User: A lone histidine sits among several methionines at the binding site of this target, a phage protein from Bacillaceae.

Target: MAYLTIDGKDYAARCDFAFDRTANEKYAKEDKNGDKSGGTLSIYLSLLNDDAAYLSAFWDCALAYLKKGKPSVEQIEEALAKIINEDETGNAADELIKEAFKTLDSAGFFKGKIRQHWKMIEKMAQPKKVSPNETPEMEAKRLEEDEANKEMLEMMKEAYNEKTGSTTTK

Starting minibinder: SDEEIDKKNIKKYEGVLKEMKELLKKYPDDKDLKFYVGLVNIYIDMFKRTKDRKKKTVILYQLDWLKGEYEKARASY

Structure prediction before any mutation:
């Protein structure tokens, strides 16, 4: 359970309906028809990518269940900045990102969306089938693409394990 | 230059996204298409914001794969 102290009060993160609604309203990219979706996945992937700006987005969404008692975005940003600036180790931003990512990654409410994303990444990394009329030039290109996709999966899994404390080997 | 290459890639995948969105208008309840449109949109935004060259390359591999999957699926619509 992730907590943030704001003005001497501890707030617990919740990653459920209010999180998803706020993420879609405020942090999703709007299409031409005004539809907003993918806000939670955007926060998830941005945290995985070490985008510290999405720490405030995570907490803004994670505290949305509080309604009237919810701290403002400005209060959230100020509290995060205080933790980061006062930390003599220099690691606070990374630790806050790890905690936020782990909280969202373990949330039962989003497991379906998260699993769908990782399943697609793993499918992408599978070796492509050999066509019946493959030339040596086509073979070389296919093998090059398969290796690049494998490297991409390994880099993404490394980032995931760094955030969760797991190894890529189970 | 890296900036010219990045600008070209952004234009390329924003074009793919636009095409996918037009198809989604015809099939607004297609959940797989909606998911792909959302994901391509997310990765383009992340590509624009990401400074690290290795991370940008990872995002490009994702975008290229999604483009390929979309092109295969488009043939069946």
């Amino acid at each position: 359970m992730a907590y943030l102290t704001i003005d001497g009060k501890d707030y617990a993160a919740r990653c459920d309906f209010a999180f998803d609604r706020t993420a879609n309203e405020k942090y999703a990219k709007e299409d031409k028809n005004g539809d907003k979706s993918g806000g939670t996945l955007s926060i998830y992937l941005s945290l995985l990518n070490d985008d510290a700006a999405y720490l405030s987005a995570f907490w803004d969404c994670a505290l949305a269940y509080l309604k009237k008692g919810k701290p403002s975005v400005e209060q959230i940003e100020e509290a995060l900045a205080k933790i980061i600036n006062e930390d003599e180790t220099g690691n606070a931003a990374d630790e806050l990102i790890k905690e936020a990512f782990k909280t969202l990654d373990s949330a039962g409410f989003f497991k379906g969306k998260i699993r769908q994303h990782w399943k697609m990444i793993e499918k992408m990394a599978q070796p492509k089938k050999v066509s019946p009329n493959e030339t040596p030039e086509m073979e070389a290109k296919r093998l090059e693409e398969d290796e690049a996709n494998k490297e991409m999966l390994e880099m993404m899994k490394e980032a995931y394990n760094e955030k969760t404390g797991s190894t890529t080997t189970k | 230059s890296d900036e010219e290459i990045d600008k070209k890639n952004i234009k390329k995948y924003e074009g793919v996204l636009k095409e996918m969105k037009e198809l989604l208008k015809k099939y607004p309840d297609d959940k797989d298409l909606k998911f792909y449109v959302g994901l391509v949109n997310i990765y383009i935004d992340m590509f624009k914001r990401t400074k690290d060259r290795k991370k940008k390359t990872v995002i490009l591999y994702q975008l290229d794969w999604l483009k390929g999957e979309y092109e295969k699926a488009r043939a069946s619509y």

How do they meet?

Reply: That histidine, target H117, hydrogen-bonds to Y43 on the binder's second helix. The same helix covers target L41 and L45 and forms salt bridges with target K29 and D51, while the third helix lies against target M120, M124, M152 and M155. All structures and outcomes here are computed predictions, not laboratory measurements.

User: True or false: compared with the starting design, Y43N+M46L+K55T+W65L changes binding very little.

Reply: False; predicted binding deteriorates sharply. The variant replaces the binder's partners for target H117 and D50 and shrinks the tryptophan covering target M120, K123 and M124. No reliable pose emerges, so the start remains the working design.

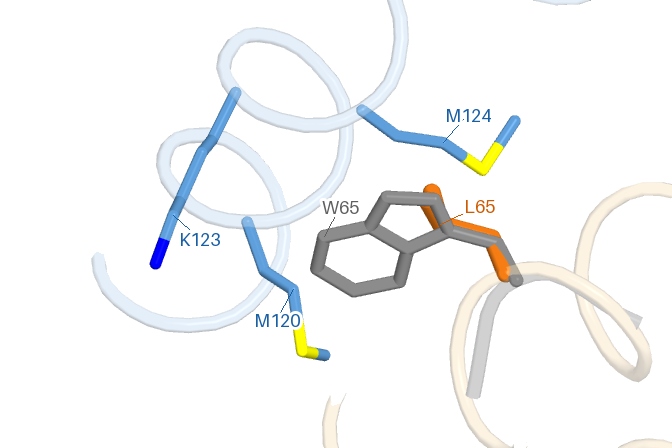
W65L overlaid on the earlier pose, with the old side chain gray, the new one orange, and target M120, K123 and M124 blue. Here and below, any dashes link polar atoms that lie close in one sampled model; the description keeps to bonds found in a majority of the models.

User: If the R49N+K54F+Q62S+W65M variant were made, would it lose grip?

Reply: Yes, its predicted grip loosens greatly, and its placement is uncertain. Binder R49 normally engages target S46, D51 and Y54, while binder Q62 and W65 share target M124. Losing any of these could matter.

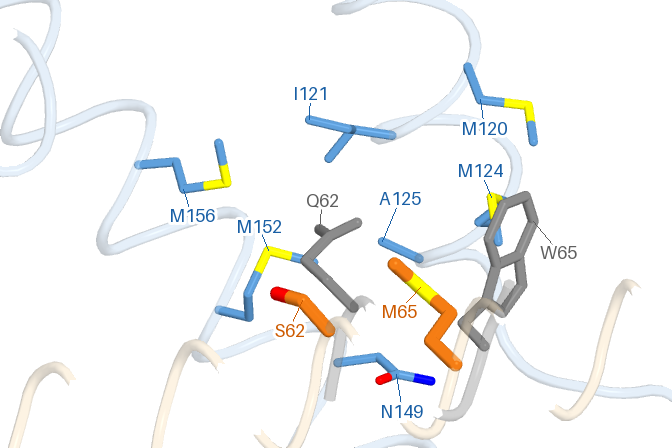
W65M and Q62S, with target residues including M120, M124 and M152.

User: Explain briefly how N41F+I42L+Y61Q+Q62K changes binding.

Reply: It severely erodes predicted binding, leaving no dependable pose. Binder Q62 lies against target I121, M124 and M152, greasy surroundings that may suit a charged lysine poorly. The other substitutions also alter contact residues, so the cause stays open.

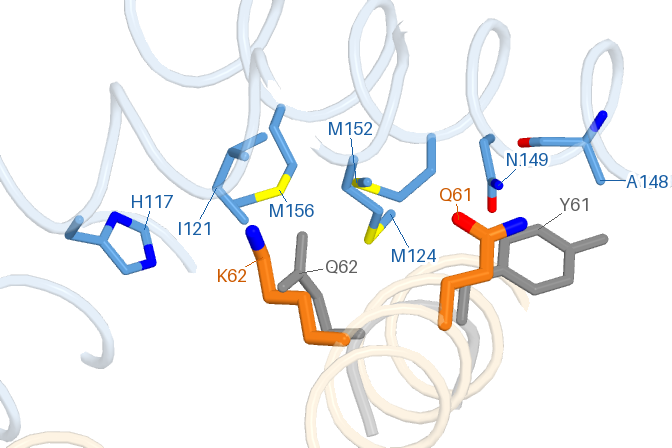
Q62K and Y61Q overlaid on the earlier pose, near target I121, M124, A148 and M152.

User: Is binding better after Y43H+M46Y+K55R+V58M, or not?

Reply: No, it is predicted to be far worse. Binder Y43 and M46 share target L45, and binder V58 meets target M152 and M155. Reshaping these side chains may spoil the fit, though the new contacts cannot be established.

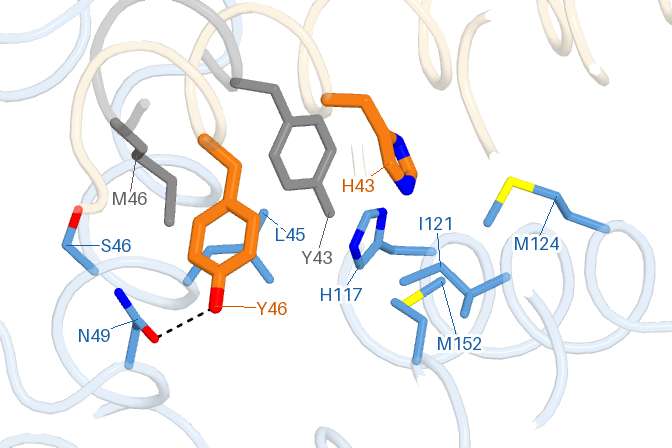
M46Y and Y43H, with target residues including L45, N49 and H117.

User: True or false: Y36V+L39Y+K54I+Y61V makes little difference.

Reply: False; modelled binding falls steeply, with no trustworthy pose. Binder L39, against target H117 and M120, grows, while binder Y61, against target A148, shrinks. Crowding and lost packing are both plausible.

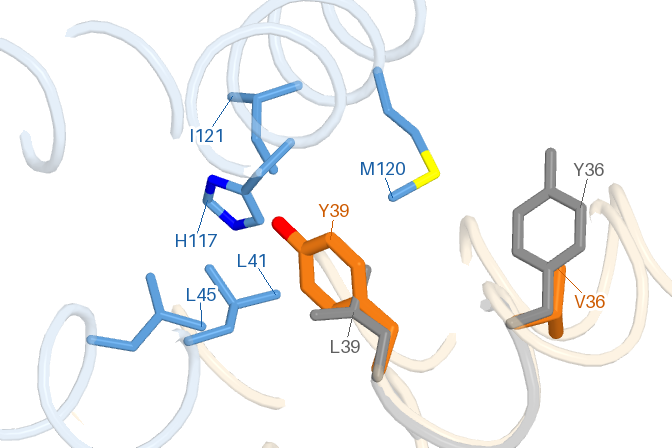
L39Y and Y36V overlaid on the earlier pose, near target L41, H117 and M120.

User: Would K54W alone loosen the grip?

Reply: Yes, the expected grip is weaker. This third-helix lysine rests against target M155, and the tryptophan variant has no clear placement. A rigid double ring may fit there less well than a flexible chain.

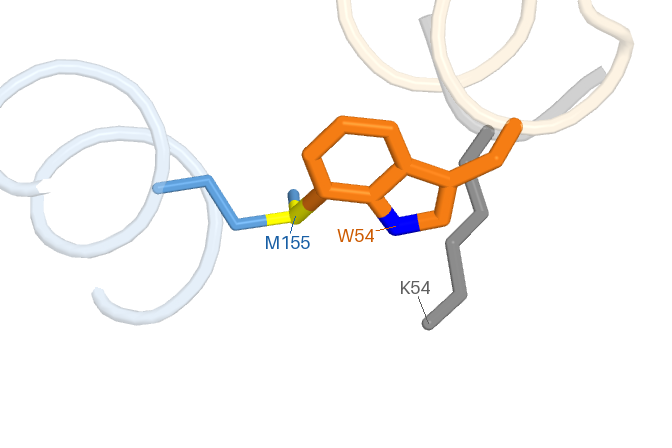
K54W beside target M155.

User: What does D32Y+N41Y+Y43S do to binding?

Reply: It erodes predicted binding badly and leaves the pose unresolved. Binder D32 has no steady partner to lose, but N41Y adds bulk beside target K29, and Y43S removes the ring that reaches target L45 and H117.

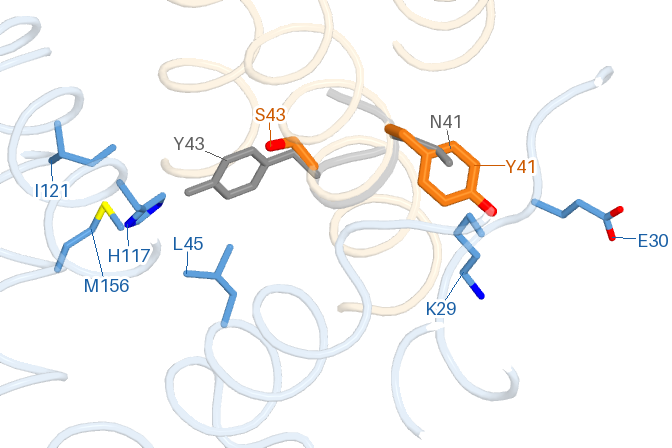
N41Y and Y43S overlaid on the earlier pose, near target K29, L45 and H117.

User: Is binding better after F35L?

Reply: No, it is computed to be worse, with an uncertain pose. This second-helix phenylalanine leans on target Q116 and M120, and leucine probably covers that surface less fully.

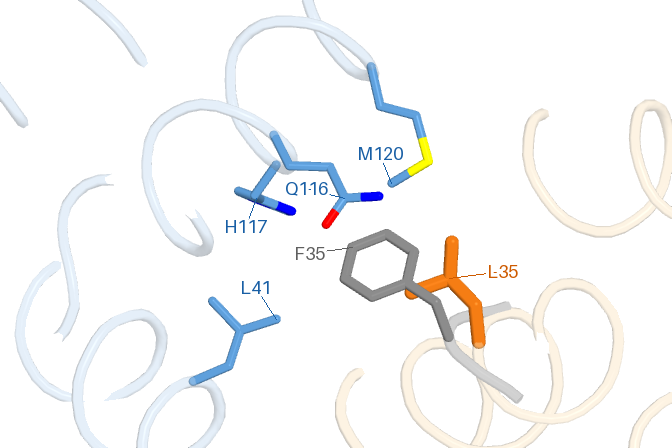
F35L with target L41, Q116, H117 and M120.

User: True or false: Y36W+L39F+W65N hardly changes binding.

Reply: False; predicted binding deteriorates greatly, and no convincing pose forms. Two binder side chains near target M120 grow, while a small polar one replaces the tryptophan against target M120 and M124. Either change could hurt. The working design is still the start.

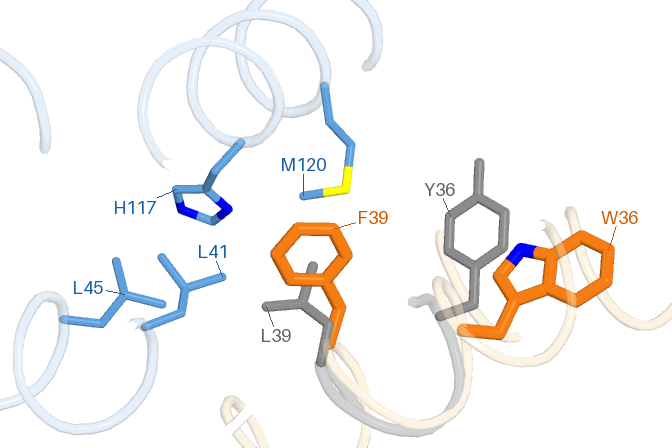
L39F and Y36W with target L41, L45, H117 and M120.

User: If the K72W variant were made, would it lose grip?

Reply: No, its predicted grip tightens. Neither side chain at this third-helix position touches the target consistently, so the contacts do not explain the gain. K72W joins the working design.

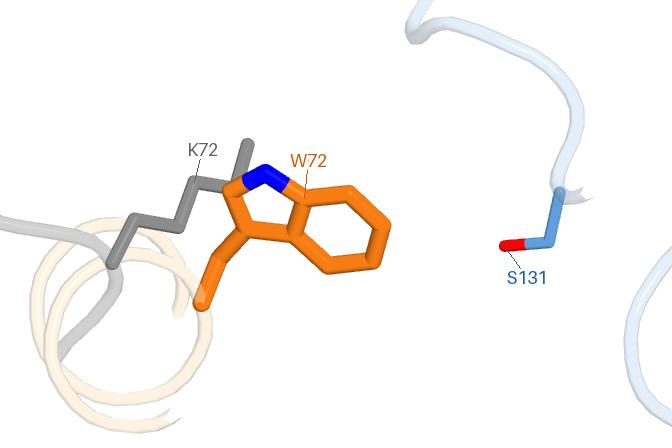
K72W with target S131.

User: Explain how K25D+F35Y+N41D+M46I changes binding.

Reply: It boosts predicted binding, and all four substitutions are kept. Binder D25 and D41 gain salt bridges to target K32 and K29, respectively. Binder Y35 reaches target M120 as well as Q116, and binder I46 keeps the methionine's contacts with target L45 and N49. Elsewhere, binder L66 meets target M124, and binder L39 leaves target H117. Pairing acids with the target's lysines plausibly helps, but no substitution is isolated.

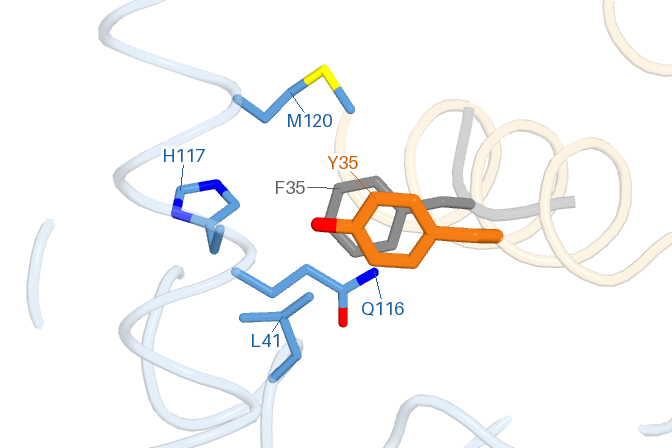
F35Y with target L41, Q116, H117 and M120.

User: Is binding better after D25K+Y36E+R49F, or not?

Reply: No, the prediction is far worse, with no reliable pose. The variant removes the charges paired with target K32 and D51, along with the arginine's hydrogen bond to target S46. It also puts an acid where binder Y36 touches the nonpolar target M120.

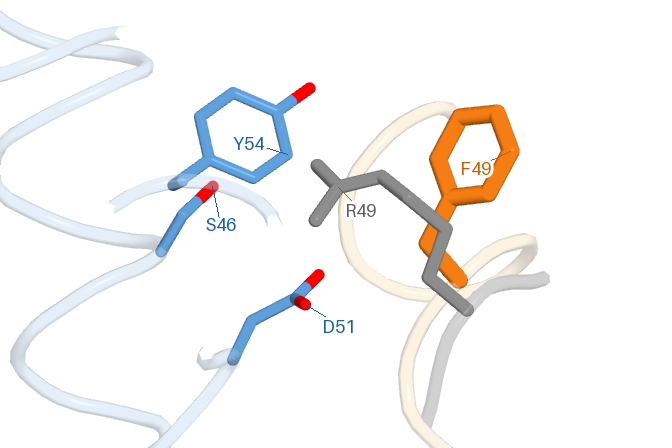
R49F with target S46, D51 and Y54.

User: True or false: compared with the working design, E69N changes binding very little.

Reply: False; predicted binding improves greatly, and E69N is carried forward. This third-helix position trades a salt bridge with target K123 for packing against target M124 and a hydrogen bond to target K128. The pose shifts: binder D32 takes over target K123, and binder Y35 replaces Y43 as hydrogen-bond partner of target H117. The shorter, neutral side chain seems to let the whole binder seat better.

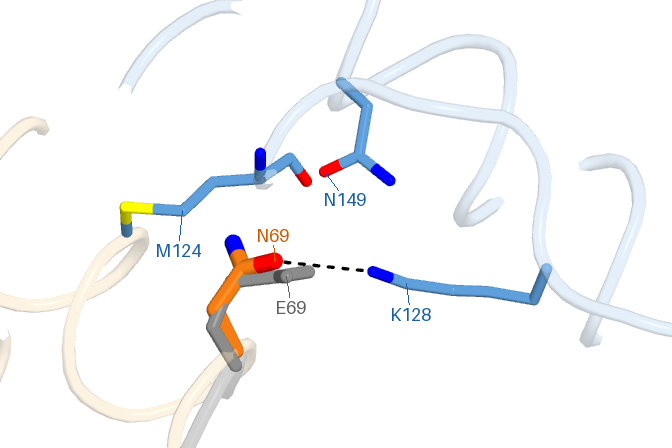
E69N with target M124, K128 and N149, the old binder overlaid on the new pose.

User: Would Y35H+I42L+N69E loosen the grip?

Reply: Yes, the modelled grip loosens greatly. Binder H35 loses the tyrosine's hold on target L41, H117 and M120, binder L42 misses target L45, and binder E69 finds no steady partner. The pose moves, separating binder D32 from target K123. Each substitution may contribute.

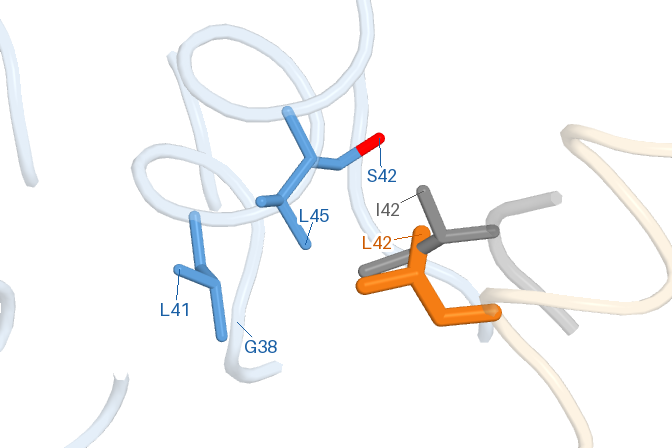
I42L with target G38, L41, S42 and L45.

User: Briefly, how does L23F+V58F+W65F change binding?

Reply: It boosts expected binding, and all three enter the working design. Binder F58 reaches target M152 in addition to M155. Binder F65 gives up the tryptophan's hydrogen bond to target N149 but stays among target I121, M124, A125, M152 and M156. Binder position 23 makes no lasting target contact either way. Aromatic rings generally pack well against methionine, which may explain the shared gain.

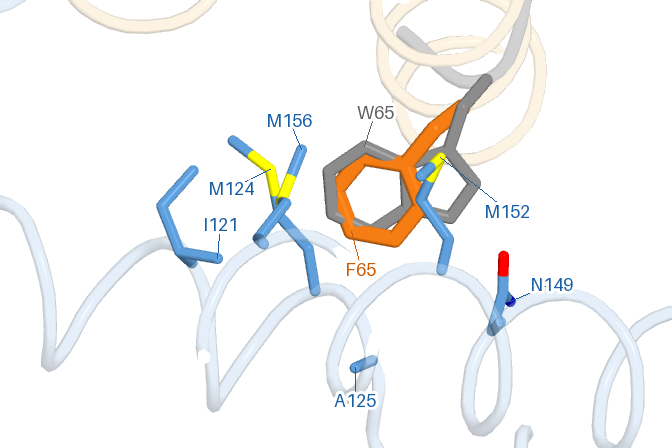
W65F with target I121, M124, A125, N149, M152 and M156.

User: Is binding better after I10T?

Reply: No, it is predicted to be about the same. Neither residue at this first-helix position engages the target steadily, and the working design keeps isoleucine.

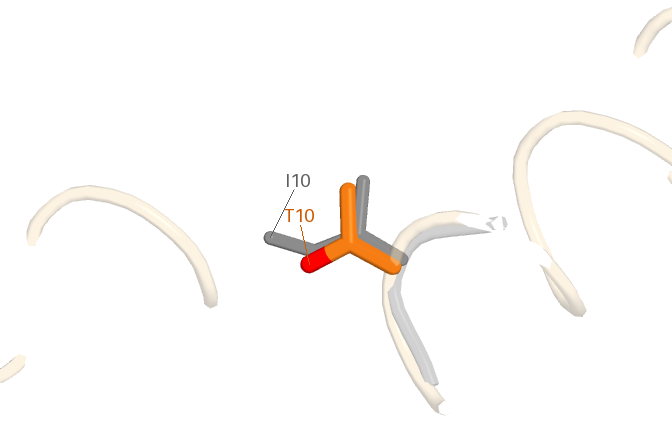
I10T, with no target residue close enough to draw.

User: True or false: I59V changes binding very little.

Reply: True, as predicted. This third-helix isoleucine only grazes target N49, and valine packs against it without evident benefit. The substitution is not kept.

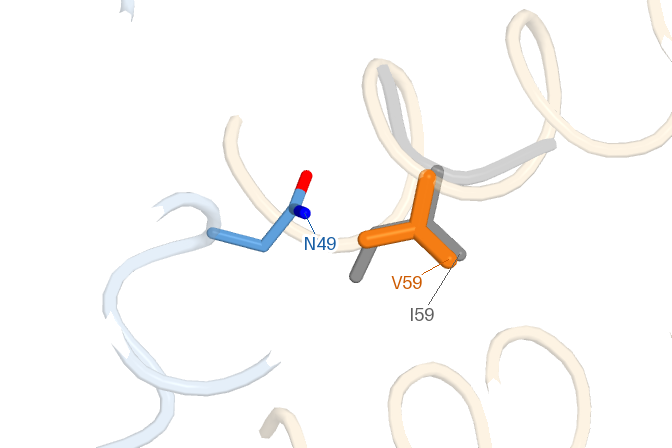
I59V beside target N49.

User: If N69E were made alone, would the binder lose grip?

Reply: Yes, its predicted grip loosens greatly, so N69 stays. Glutamate regains the salt bridge to target K123 but loses the packing against target M124 and the hydrogen bonds to target K128 and N149. The pose shifts, costing binder D32 its salt bridge and binder Y35 its packing against target L41 and H117. This position appears to steer the whole interface.

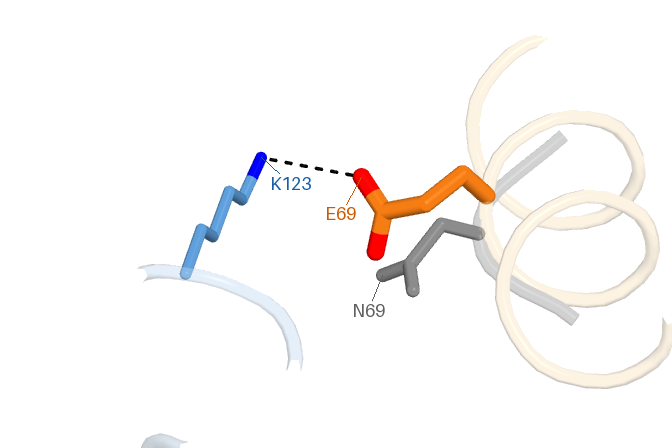
N69E with target K123, the old binder overlaid on the new pose.

User: Which design comes out best overall?

Reply: The one carrying K25D+F35Y+N41D+M46I, K72W, E69N and L23F+V58F+W65F. It is predicted to bind far better than the start, with a confidently modelled interface.

Final design: SDEEIDKKNIKKYEGVLKEMKEFLDKYPDDKDLKYYVGLVDIYIDIFKRTKDRKKKTFILYQLDFLKGNYEWARASY

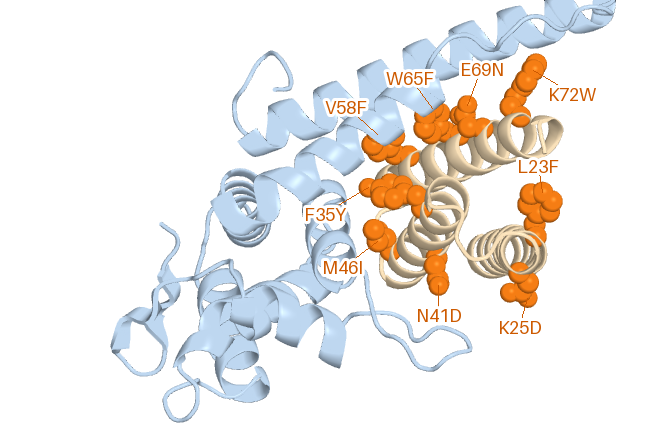
The final complex, with the target pale blue, the binder pale orange and side chains that differ from the start as orange spheres.

User: What does this target want from a binder?

Reply: The predictions favor a nonpolar center edged with matched charges. On the binder's third helix, aromatic F58, Y61 and F65 cover the methionine patch around target M152. On its second, I42, Y43 and I46 surround target L45, and Y35 offers target H117 both a ring and a hydrogen bond. At the edges, binder acids D25, D32, D41 and D45 meet target lysines, while binder R49 and K55 pair with target D51 and D50. Many of these residues change only in groups, so their separate worth is uncertain.

The clearest single preference is for neutral asparagine over glutamate at binder position 69. Tryptophan is also favored at binder position 72, where it ends up touching target K128, R142 and E145. The predictions argue against leucine at binder position 35 and tryptophan at 54 and, less certainly, against giving up binder Y43, R49 or an aromatic ring at 65. They also caution against keeping a salt bridge for its own sake when it comes with a poorer fit elsewhere.